# An antibody Fv against a SnoaL-like domain-containing protein

The target was a SnoaL-like domain-containing protein from Nectriaceae, or possibly one domain of it.

Target sequence: MANTFEPTRSSSALGKWVEDLYDRIFCQPNDEVSASAFKECVAEGFTARINHDQFSRQTFMEAIMKFRVDNMTSIQSTKEIQCWDAPDGSGAGCVSQLVHFTDSNKETGVGTKSSTLLIASVKVVDGQKVLVDLTEVLKASE

Starting Fv, with heavy (H:) and light (L:) chains each numbered sequentially: VH: QITLKESGPTLVKPTQTLTLTCTFSGFSLSDRFVRVSWIRQPPGKALEWLALINFNDKEYNNPSLKSRLTVTKDTSKNQVVLTMTNMDPVDTATYYCARNTMVYPFNYWGQGTLVTVSS VL: DIQMTQSPSSLSTSVGDRVTITCRASQGISSRLAWYQQKPGKAPKLLIYEASTLQSGVASRFSGSGSGTDFTFTISSLQPEDVATYFCQQSKSSPYTFGQGTKLEIK

Structure prediction before any mutation:
């Protein structure tokens, strides 16, 4: 079979949920919609590690909201690396993605391109997926 | 191993412009959440946060001093530069550069450099 | 600007004693408060962030509590090496502001 011309579809159902959540939190232009997505979908005991820096749920939300004052984020691509669905069938699991994105200074329009290799842990609470843990290897692309 | 070091003149005359350089290693200012700030401490007095510049060149300045402060960076040299105009004897202080992750306090500091402003 | 009022300004006590230092913010800062130790001729060292979280590598005799406007720093059993000046700092909003400091000495 010859190689296809279309990009390989990589997103599992869990991966699409994580990709959508990341977009709503970082890229959604309305800050209230972004904050609501975070409050609805990020677990109370959430922690993040970005390189060597650790965040709680509260400090991660505050960092994002403060970051969004001066910056606009756009995602160029998301590639699912691996997904593990929990065997209980709940929709819980873990997924890893490589995300390429640009943070643009709202005043000057200058963009900084970056990539992150993330690992997200997702559980289901009262029938709803919630992000429990996030680890990122973040670096500037150039 | 994260380190920061301040360099520049130790004696400045009133009305002159002070230029200080913070040279750091073990991290990059290209990280969206990493910040380097300038903070000063007059002898025997409280610390005063002065300014920072972020990864995409947005400056944040203490409003009480903002007309006198400029911060620039050179990412390839791992340097942040403070320029402070119209120096006065009340600006005599130890000047520090310090690193934090956004929303967190300063977890790494340079050793500081004492700048004396006198005729 | 958020003003940070710290008390006492100085304190002299004995090895093994419990030390308590307070810090009050002029407006609510939730838990966005840090405590620093500064020895003569040295840069500040971060001890506690988020009001109560101990920085990695810091001795467990140091602790912090509080939220909103009123915060407390405690050394449970003073050691000789704890002689220093201690500062609080709010990290809620710029300009970031610091307390005046508490000089801690041993009798």
């Amino acid at each position: 079979m010859a190689n296809t011309f279309e990009p390989t579809r990589s997103s599992s159902a869990l991966g699409k949920w994580v990709e959508d959540l990341y977009d709503r939190i970082f890229c959604q232009p309305n800050d209230e919609v972004s904050a609501s997505a975070f409050k609805e979908c990020v677990a109370e005991g959430f922690t993040a590690r970005i390189n060597h820096d650790q965040f709680s749920r509260q400090t991660f939300m505050e960092a994002i909201m403060k970051f969004r004052v001066d910056n606009m984020t756009s995602i160029q691509s998301t590639k699912e690396i691996q997904c593990w669905d929990a065997p209980d069938g709940s929709g819980a699991g873990c997924v890893s993605q490589l995300v390429h994105f640009t943070d643009s200074n709202k005043e000057t329009g200058v963009g900084t391109k970056s990539s992150t290799l993330l690992i997200a842990s997702v559980k289901v609470v009262d029938g709803q997926k919630v992000l429990v843990d996030l680890t990122e290897v973040l670096k500037a692309s150039e | 191993q994260i380190t920061l070091k301040e360099s520049g003149p130790t004696l400045v005359k009133p009305t002159q412009t002070l230029t200080l350089t913070c040279t750091f290693s073990g991290f990059s200012l290209s990280d969206r959440f990493v910040r380097v700030s300038w903070i000063r401490q007059p002898p025997g007095k409280a610390l005063e946060w002065l300014a920072l510049i972020n990864f995409n060149d947005k400056e944040y300045n203490n409003p009480s001093l903002k007309s006198r402060l400029t911060v620039t960076k050179d990412t390839s040299k791992n340097q942040v530069v403070l320029t402070m105009t119209n120096m006065d004897p009340v600006d005599t202080a130890t000047y520090y550069c310090a690193r934090n992750t956004m929303v967190y306090p300063f977890n790494y500091w340079g050793q500081g450099t004492l700048v004396t402003v006198s005729s | 600007d958020i003003q940070m009022t710290q008390s006492p300004s100085s304190l002299s006590t004995s090895v093994g004693d419990r030390v308590t230092i307070t810090c009050r913010a002029s407006q609510g800062i939730s838990s966005r408060l840090a405590w620093y130790q500064q020895k003569p001729g040295k840069a500040p060292k971060l001890l506690i962030y988020e009001a109560s979280t101990l920085q990695s590598g810091v001795a467990s005799r140091f602790s912090g509590s509080g939220s909103g406007t009123d915060f407390t720093f405690t050394i449970s059993s003073l050691q000789p090496e704890d002689v220093a000046t201690y500062f609080c700092q709010q990290s809620k909003s710029s300009p970031y502001t610091f307390g005046q400091g508490t000089k801690l000495e041993i009798k």

Nothing was measured at the bench, so every structure and outcome here is a computed prediction.

## CDR-H2 and its neighbouring loops

The first variant had aspartate in place of H:Asn56 and proline in place of L:Tyr96. Set against the reference (the best design so far, initially the starting Fv), its predicted binding was far inferior. H:Asn56 had hydrogen-bonded to target Asn71 and Asn105, whereas L:Tyr96 had no consistent contact. The variant could not be placed reliably on the target. A new negative charge near target Asp103 or a proline distorting CDR-L3 could each have been responsible, and neither edit was kept.

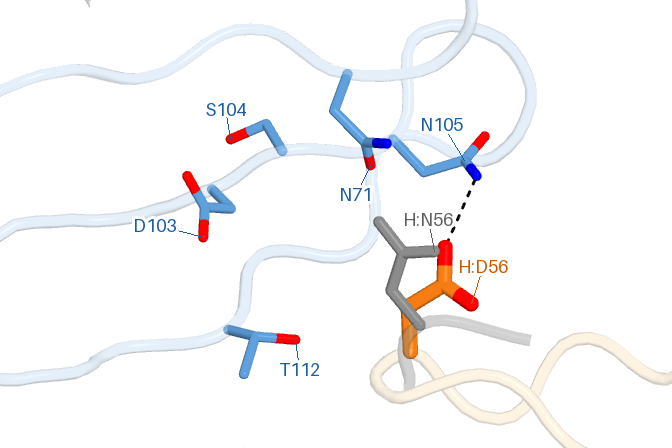
Aspartate (orange) in place of H:Asn56 (gray), with target Asn71, Asp103 and Asn105 in blue. The close-ups each come from a single predicted structure, whose polar contacts are dashed; a bond that most other predictions lack is treated as absent in the text.

With tyrosine in place of H:Phe33 and glutamine in place of H:Asn56, the predicted hold on the target tightened. The tyrosine still lay against target Ile50 and Phe55, but exchanged Ala63 and Phe67 for Leu138. The longer glutamine stayed against target Asn105 and moved its hydrogen bonding to Thr112 and the backbone of Asp103, while H:Lys58 stopped leaning on target Asp70. Either edit could have supplied the gain, and both entered the new reference.

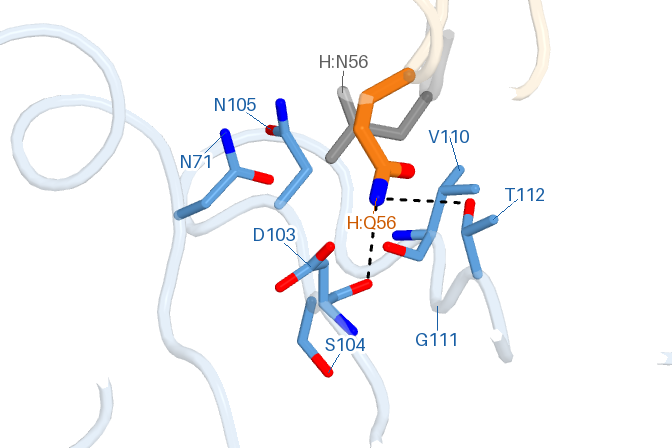
Glutamine in place of H:Asn56, with target Asn71, Asp103, Asn105 and Thr112.

For methionine in place of H:Phe55, predicted binding deteriorated sharply relative to the reference. The phenyl ring had rested on target Phe67, Asp103 and Thr112, and without it the binding mode became uncertain. Methionine is also hydrophobic, so the site probably needed something more specific, such as a flat, rigid face.

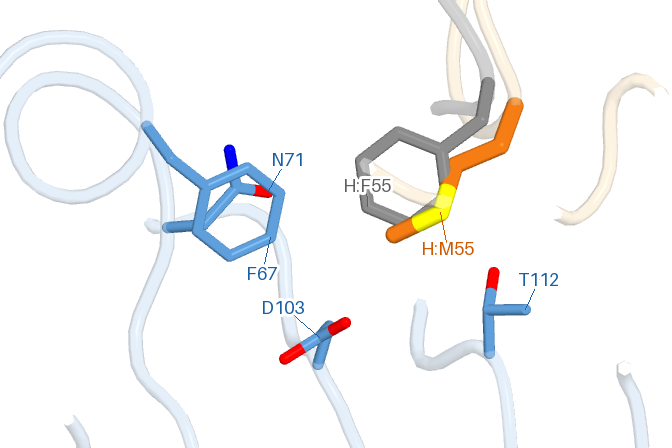
Methionine in place of H:Phe55, with target Phe67, Asn71, Asp103 and Thr112.

## CDR-H3 on the target helix

The variant with glutamine in place of H:Met102 and threonine in place of H:Tyr104 was predicted to bind far less well than the reference. H:Met102 had covered Ala63, Lys66 and Phe67 on the target helix. H:Tyr104 had lain across target Gln54, Phe55 and Thr59, hydrogen-bonding to Thr59 and the backbone of Gln54 and Ser56. No convincing complex emerged. Both edits removed nonpolar surface, a plausible cause, though their effects could not be separated.

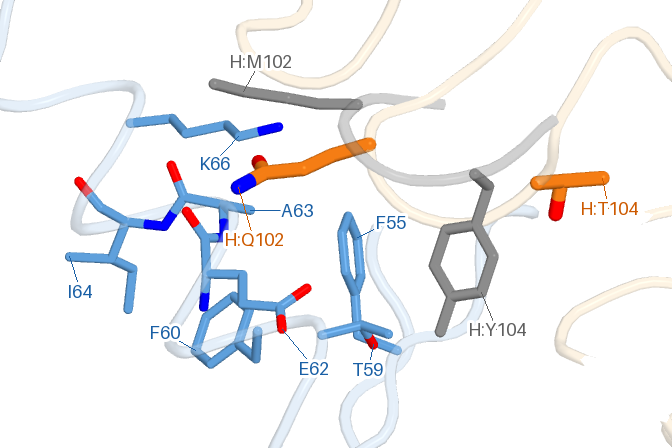
Glutamine in place of H:Met102 and threonine in place of H:Tyr104, overlaid on the reference pose, with target Phe55, Thr59, Ala63 and Lys66.

## In and around CDR-H1

Once leucine stood in place of H:Val34, the modelled hold loosened greatly. Both side chains only grazed target Asp53, and the one contact lost was elsewhere, between H:Val103 and target Lys66. The contacts did not explain so large a drop, though the extra bulk may have disturbed how the loops were seated.

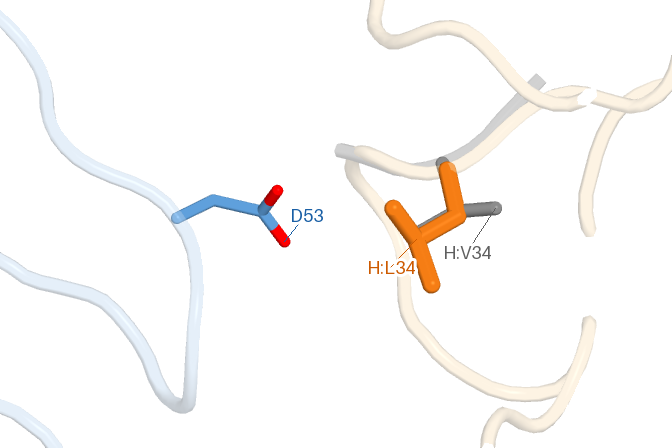
Leucine in place of H:Val34, with target Asp53.

In the case of histidine in place of H:Tyr33, computed binding fell far below the reference. The tyrosine had sat among target Ile50, Phe55 and Leu138, but the histidine variant had no well-defined position. A smaller, more polar ring was presumably a poor partner for this hydrophobic patch.

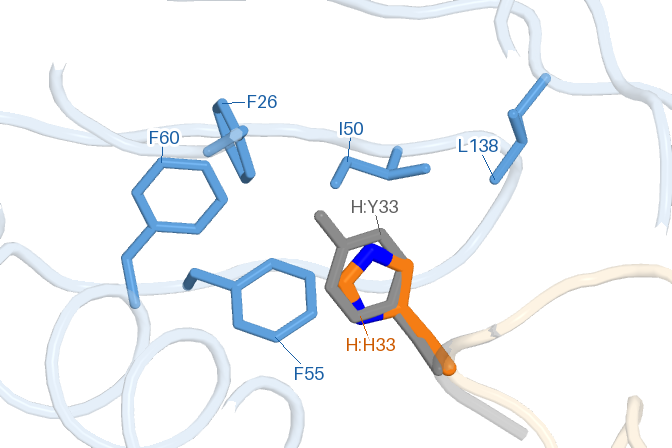
Histidine in place of H:Tyr33, with target Phe26, Ile50, Phe55 and Leu138.

Compared with the reference, a variant carrying leucine in place of H:Ser30 and tryptophan in place of H:Phe55 was far inferior in predicted binding. H:Ser30 had merely brushed target Ala140, while H:Phe55 had been well seated against target Phe67 and its neighbours. The new complex was too uncertain to read. The indole may have been too large for that seat, but the leucine could also have contributed.

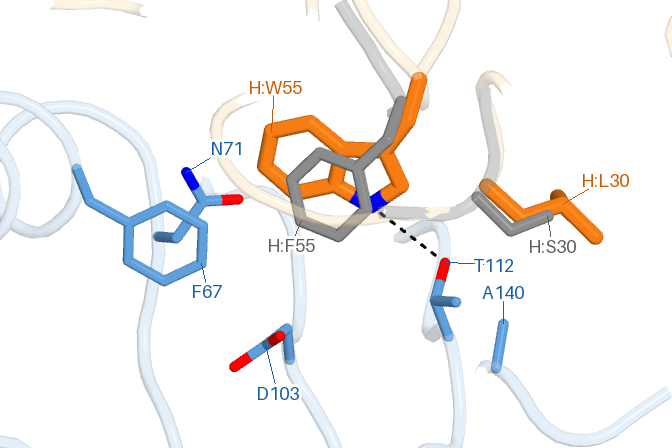
Tryptophan in place of H:Phe55 and leucine in place of H:Ser30, with target Phe67, Asp103, Thr112 and Ala140.

## CDR-H2, CDR-H3 and the target's acidic residues

With serine in place of H:Gln56 and tyrosine in place of H:Arg99, the expected grip weakened severely, and the Fv found no dependable orientation. H:Gln56 had reached target Thr112 and the Asp103 backbone, probably too far for serine. H:Arg99 had formed a salt bridge with target Asp53, which neutral tyrosine cannot do. Either loss might have been enough.

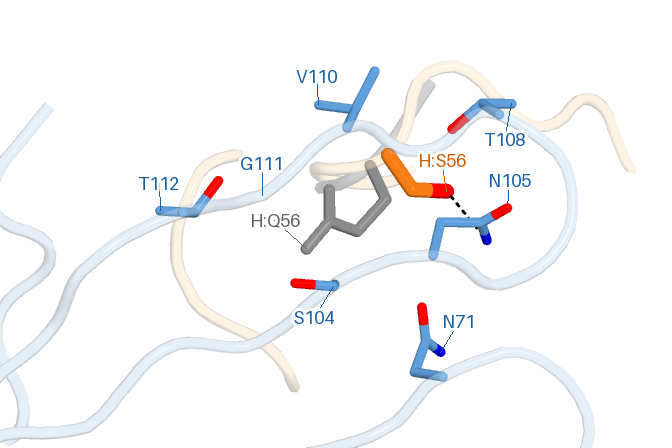
Serine in place of H:Gln56, with target Asn71, Asn105 and Thr112.

For histidine in place of H:Lys58 together with leucine in place of L:Lys92, predicted binding deteriorated greatly. H:Lys58 had paired with target Glu107, and L:Lys92 had only skimmed target Lys66. No trustworthy arrangement was found for the variant. Histidine is shorter and mostly uncharged, so a broken salt bridge was a reasonable suspect, although that edit was never tried alone.

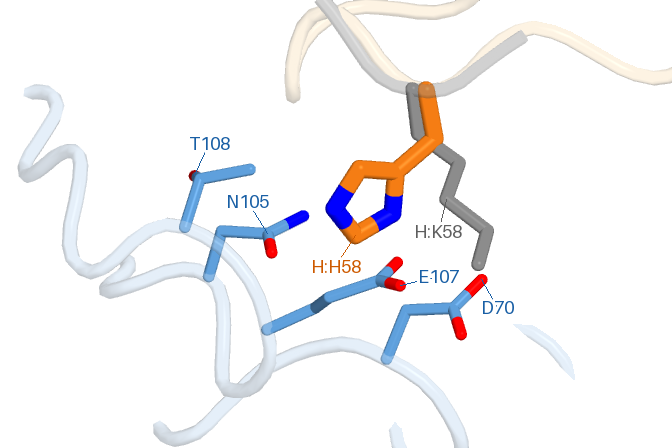
Histidine in place of H:Lys58, overlaid on the reference pose, with target Asp70, Asn105 and Glu107.

The variant with glutamine in place of H:Phe55 came out far inferior to the reference in computed binding. Where the ring had pressed on target Phe67, Asp103 and Thr112, glutamine made only glancing contact with these and Asn71. H:Thr101 also came away from target Asp53 and Phe55, and new packing of H:Lys58 on target Asp70 and H:Val103 on target Phe55 did not compensate. Taken with the methionine and tryptophan variants, this suggested a site suited to the size and shape of a phenyl ring.

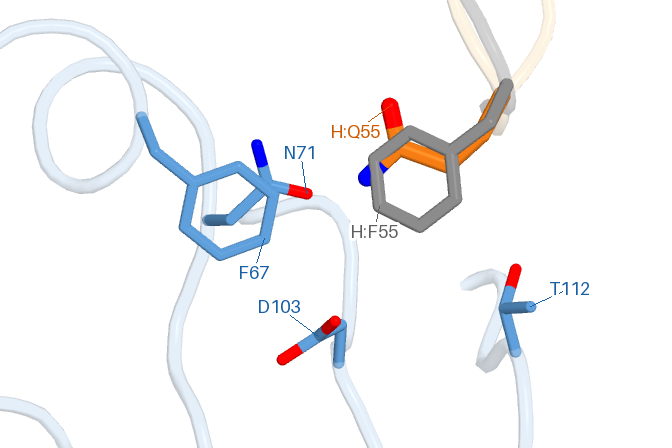
Glutamine in place of H:Phe55, with target Phe67, Asn71, Asp103 and Thr112.

Given arginine in place of H:Lys58 and asparagine in place of H:Thr101, the predicted hold loosened. The arginine formed its salt bridge with target Asp70 instead of Glu107. The asparagine stayed against target Phe55 but lost threonine's packing and hydrogen bond with Asp53. Nearby, H:Tyr33, H:Met102 and H:Val103 lost contact with target Phe55, Ala63 and Lys66 respectively, although H:Val103 picked up target Phe55 and H:Asp31 hydrogen-bonded to target Asn51. The rearranged packing may have been the cost, but it could not be assigned to either edit.

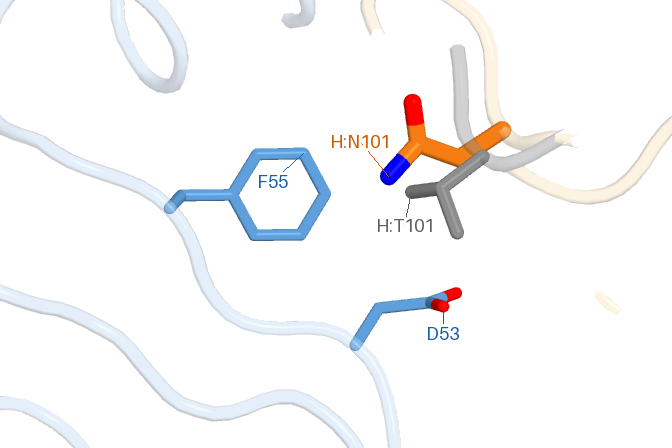
Asparagine in place of H:Thr101, with target Asp53 and Phe55.

For phenylalanine in place of H:Tyr104, modelled binding dropped steeply from the reference, and the complex was no longer well defined. The edit removed only a hydroxyl group. Since the tyrosine had hydrogen-bonded to target Thr59 and the backbone of Gln54 and Ser56, the likely lesson was that this ring needed a polar anchor as well as its packing.

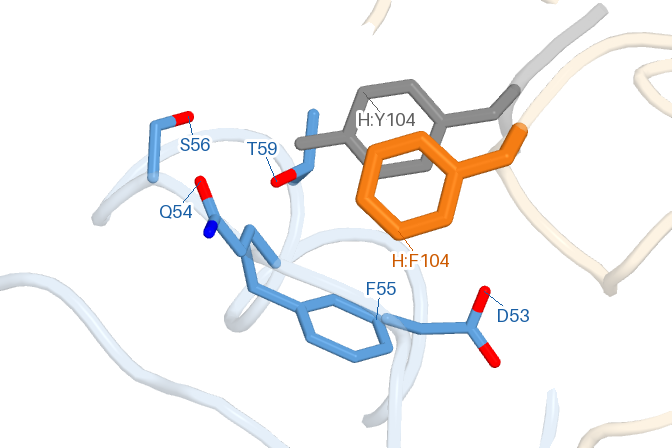
Phenylalanine in place of H:Tyr104, with target Gln54, Phe55, Ser56 and Thr59.

## CDR-H1 and CDR-H3 at the hydrophobic patch

A variant with phenylalanine in place of both H:Ser30 and H:Arg32 was predicted to be far inferior to the reference, and its placement was unreliable. H:Ser30 had been peripheral, but H:Arg32 had lain against target Phe26, Phe67 and Phe101 while forming a salt bridge with Asp103. Phenylalanine might suit those aromatic neighbours but cannot supply the charge. Added bulk at H:30 remained another possible cause.

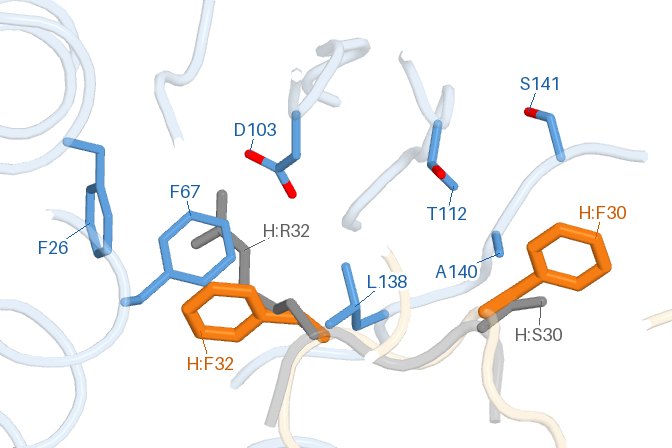
Phenylalanine in place of H:Arg32 and H:Ser30, with target Phe26, Phe67, Asp103 and Ala140.

With aspartate in place of H:Tyr33 and alanine in place of H:Val103, the computed hold became far looser, leaving no credible binding mode. The first edit put a charge where tyrosine had met target Ile50, Phe55 and Leu138. The second shortened a side chain that had touched target Thr59, Glu62, Ala63 and Lys66. Both plausibly cost hydrophobic packing.

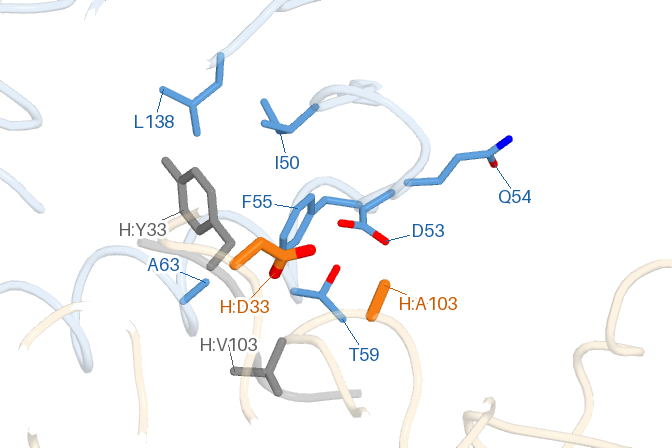
Alanine in place of H:Val103 and aspartate in place of H:Tyr33, overlaid on the reference pose, with target Ile50, Phe55, Thr59 and Ala63.

For valine in place of H:Thr101, predicted binding improved, and the variant became the reference. Valine has nearly threonine's shape, with a methyl for the hydroxyl. It kept the packing against target Asp53 and Phe55 but gave up the hydrogen bond to Asp53, and H:Tyr104 lost its contacts with target Gln54. Those interactions were apparently dispensable. A branched, nonpolar side chain may simply have sat better beside target Phe55, which would also fit the earlier asparagine result.

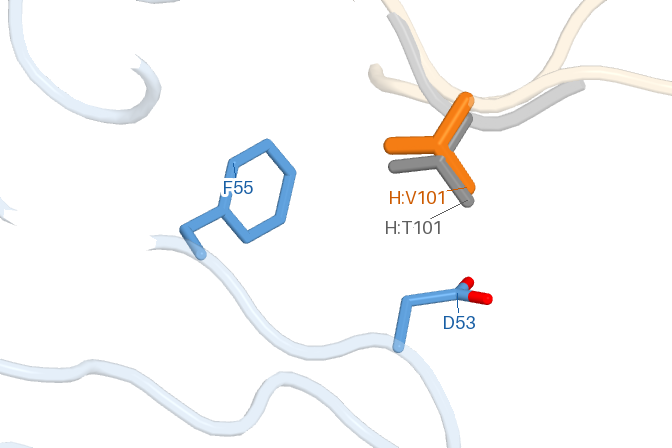
Valine in place of H:Thr101, with target Asp53 and Phe55.

Set against that reference, the variant with tryptophan in place of H:Tyr33 and asparagine in place of L:Ser91 was superior in predicted binding, and both edits were kept. The indole retained target Ile50 and Phe55, left Leu138, and reached Phe26, Ala63, Ile64 and Phe67. Residue L:91 only grazed target Lys66 before and after. The wider hydrophobic coverage made tryptophan a plausible explanation, but no variant isolated it.

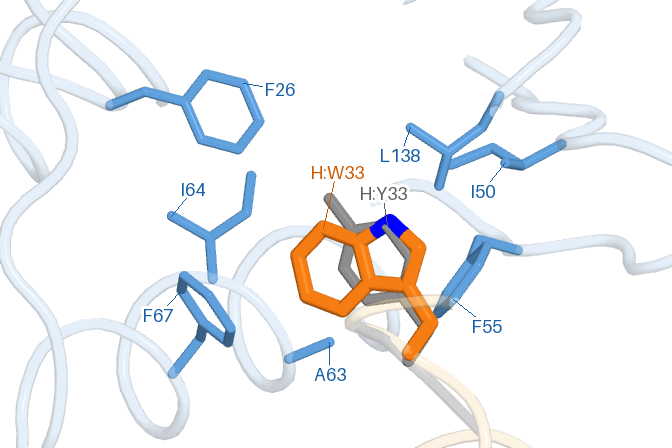
Tryptophan in place of H:Tyr33, with target Phe26, Ile50, Phe55, Ala63, Ile64 and Phe67.

## The whole interface

That last variant was the best overall, with a confidently modelled interface and far better predicted binding than the starting Fv. It differed from the start by H:Trp33, H:Gln56, H:Val101 and L:Asn91.

Final sequence: VH: QITLKESGPTLVKPTQTLTLTCTFSGFSLSDRWVRVSWIRQPPGKALEWLALINFQDKEYNNPSLKSRLTVTKDTSKNQVVLTMTNMDPVDTATYYCARNVMVYPFNYWGQGTLVTVSS VL: DIQMTQSPSSLSTSVGDRVTITCRASQGISSRLAWYQQKPGKAPKLLIYEASTLQSGVASRFSGSGSGTDFTFTISSLQPEDVATYFCQQNKSSPYTFGQGTKLEIK

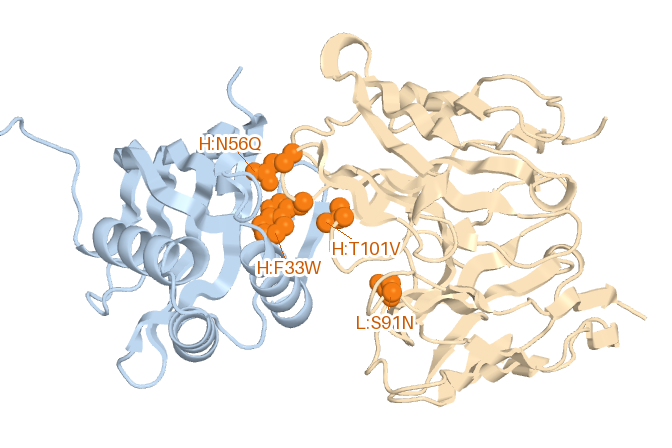
The final complex, with the target pale blue, the binder pale orange and the side chains that differ from the start as orange spheres.

The predictions favored a binder whose heavy chain covered the hydrophobic surface around target Phe26, Ile50, Phe55 and Phe67. That meant a large aromatic at H:33, phenylalanine at H:55 and a compact nonpolar residue at H:101, with H:Met102 and H:Val103 lying along the target helix. H:Arg32 combined packing with a salt bridge to target Asp103, and H:Tyr104 combined it with hydrogen bonds to target Thr59 and the Ser56 backbone.

Around that core, the favored design met the target's acids with positive charges: H:Arg99 at Asp53, H:Lys58 at Asp70 and Glu107, and L:Arg32 at Glu62. A neutral amide at H:56 hydrogen-bonded to target Asn71, Thr112 and the Asp103 backbone, and H:Tyr60 to target Asp70.

The clearest things to avoid, each predicted to be very costly on its own, were methionine or glutamine at H:55, histidine at H:33, leucine at H:34 and loss of the H:Tyr104 hydroxyl. Paired edits also argued, less directly, against removing the heavy chain's salt bridges, introducing aspartate at H:33 or H:56, or stripping nonpolar surface from CDR-H3.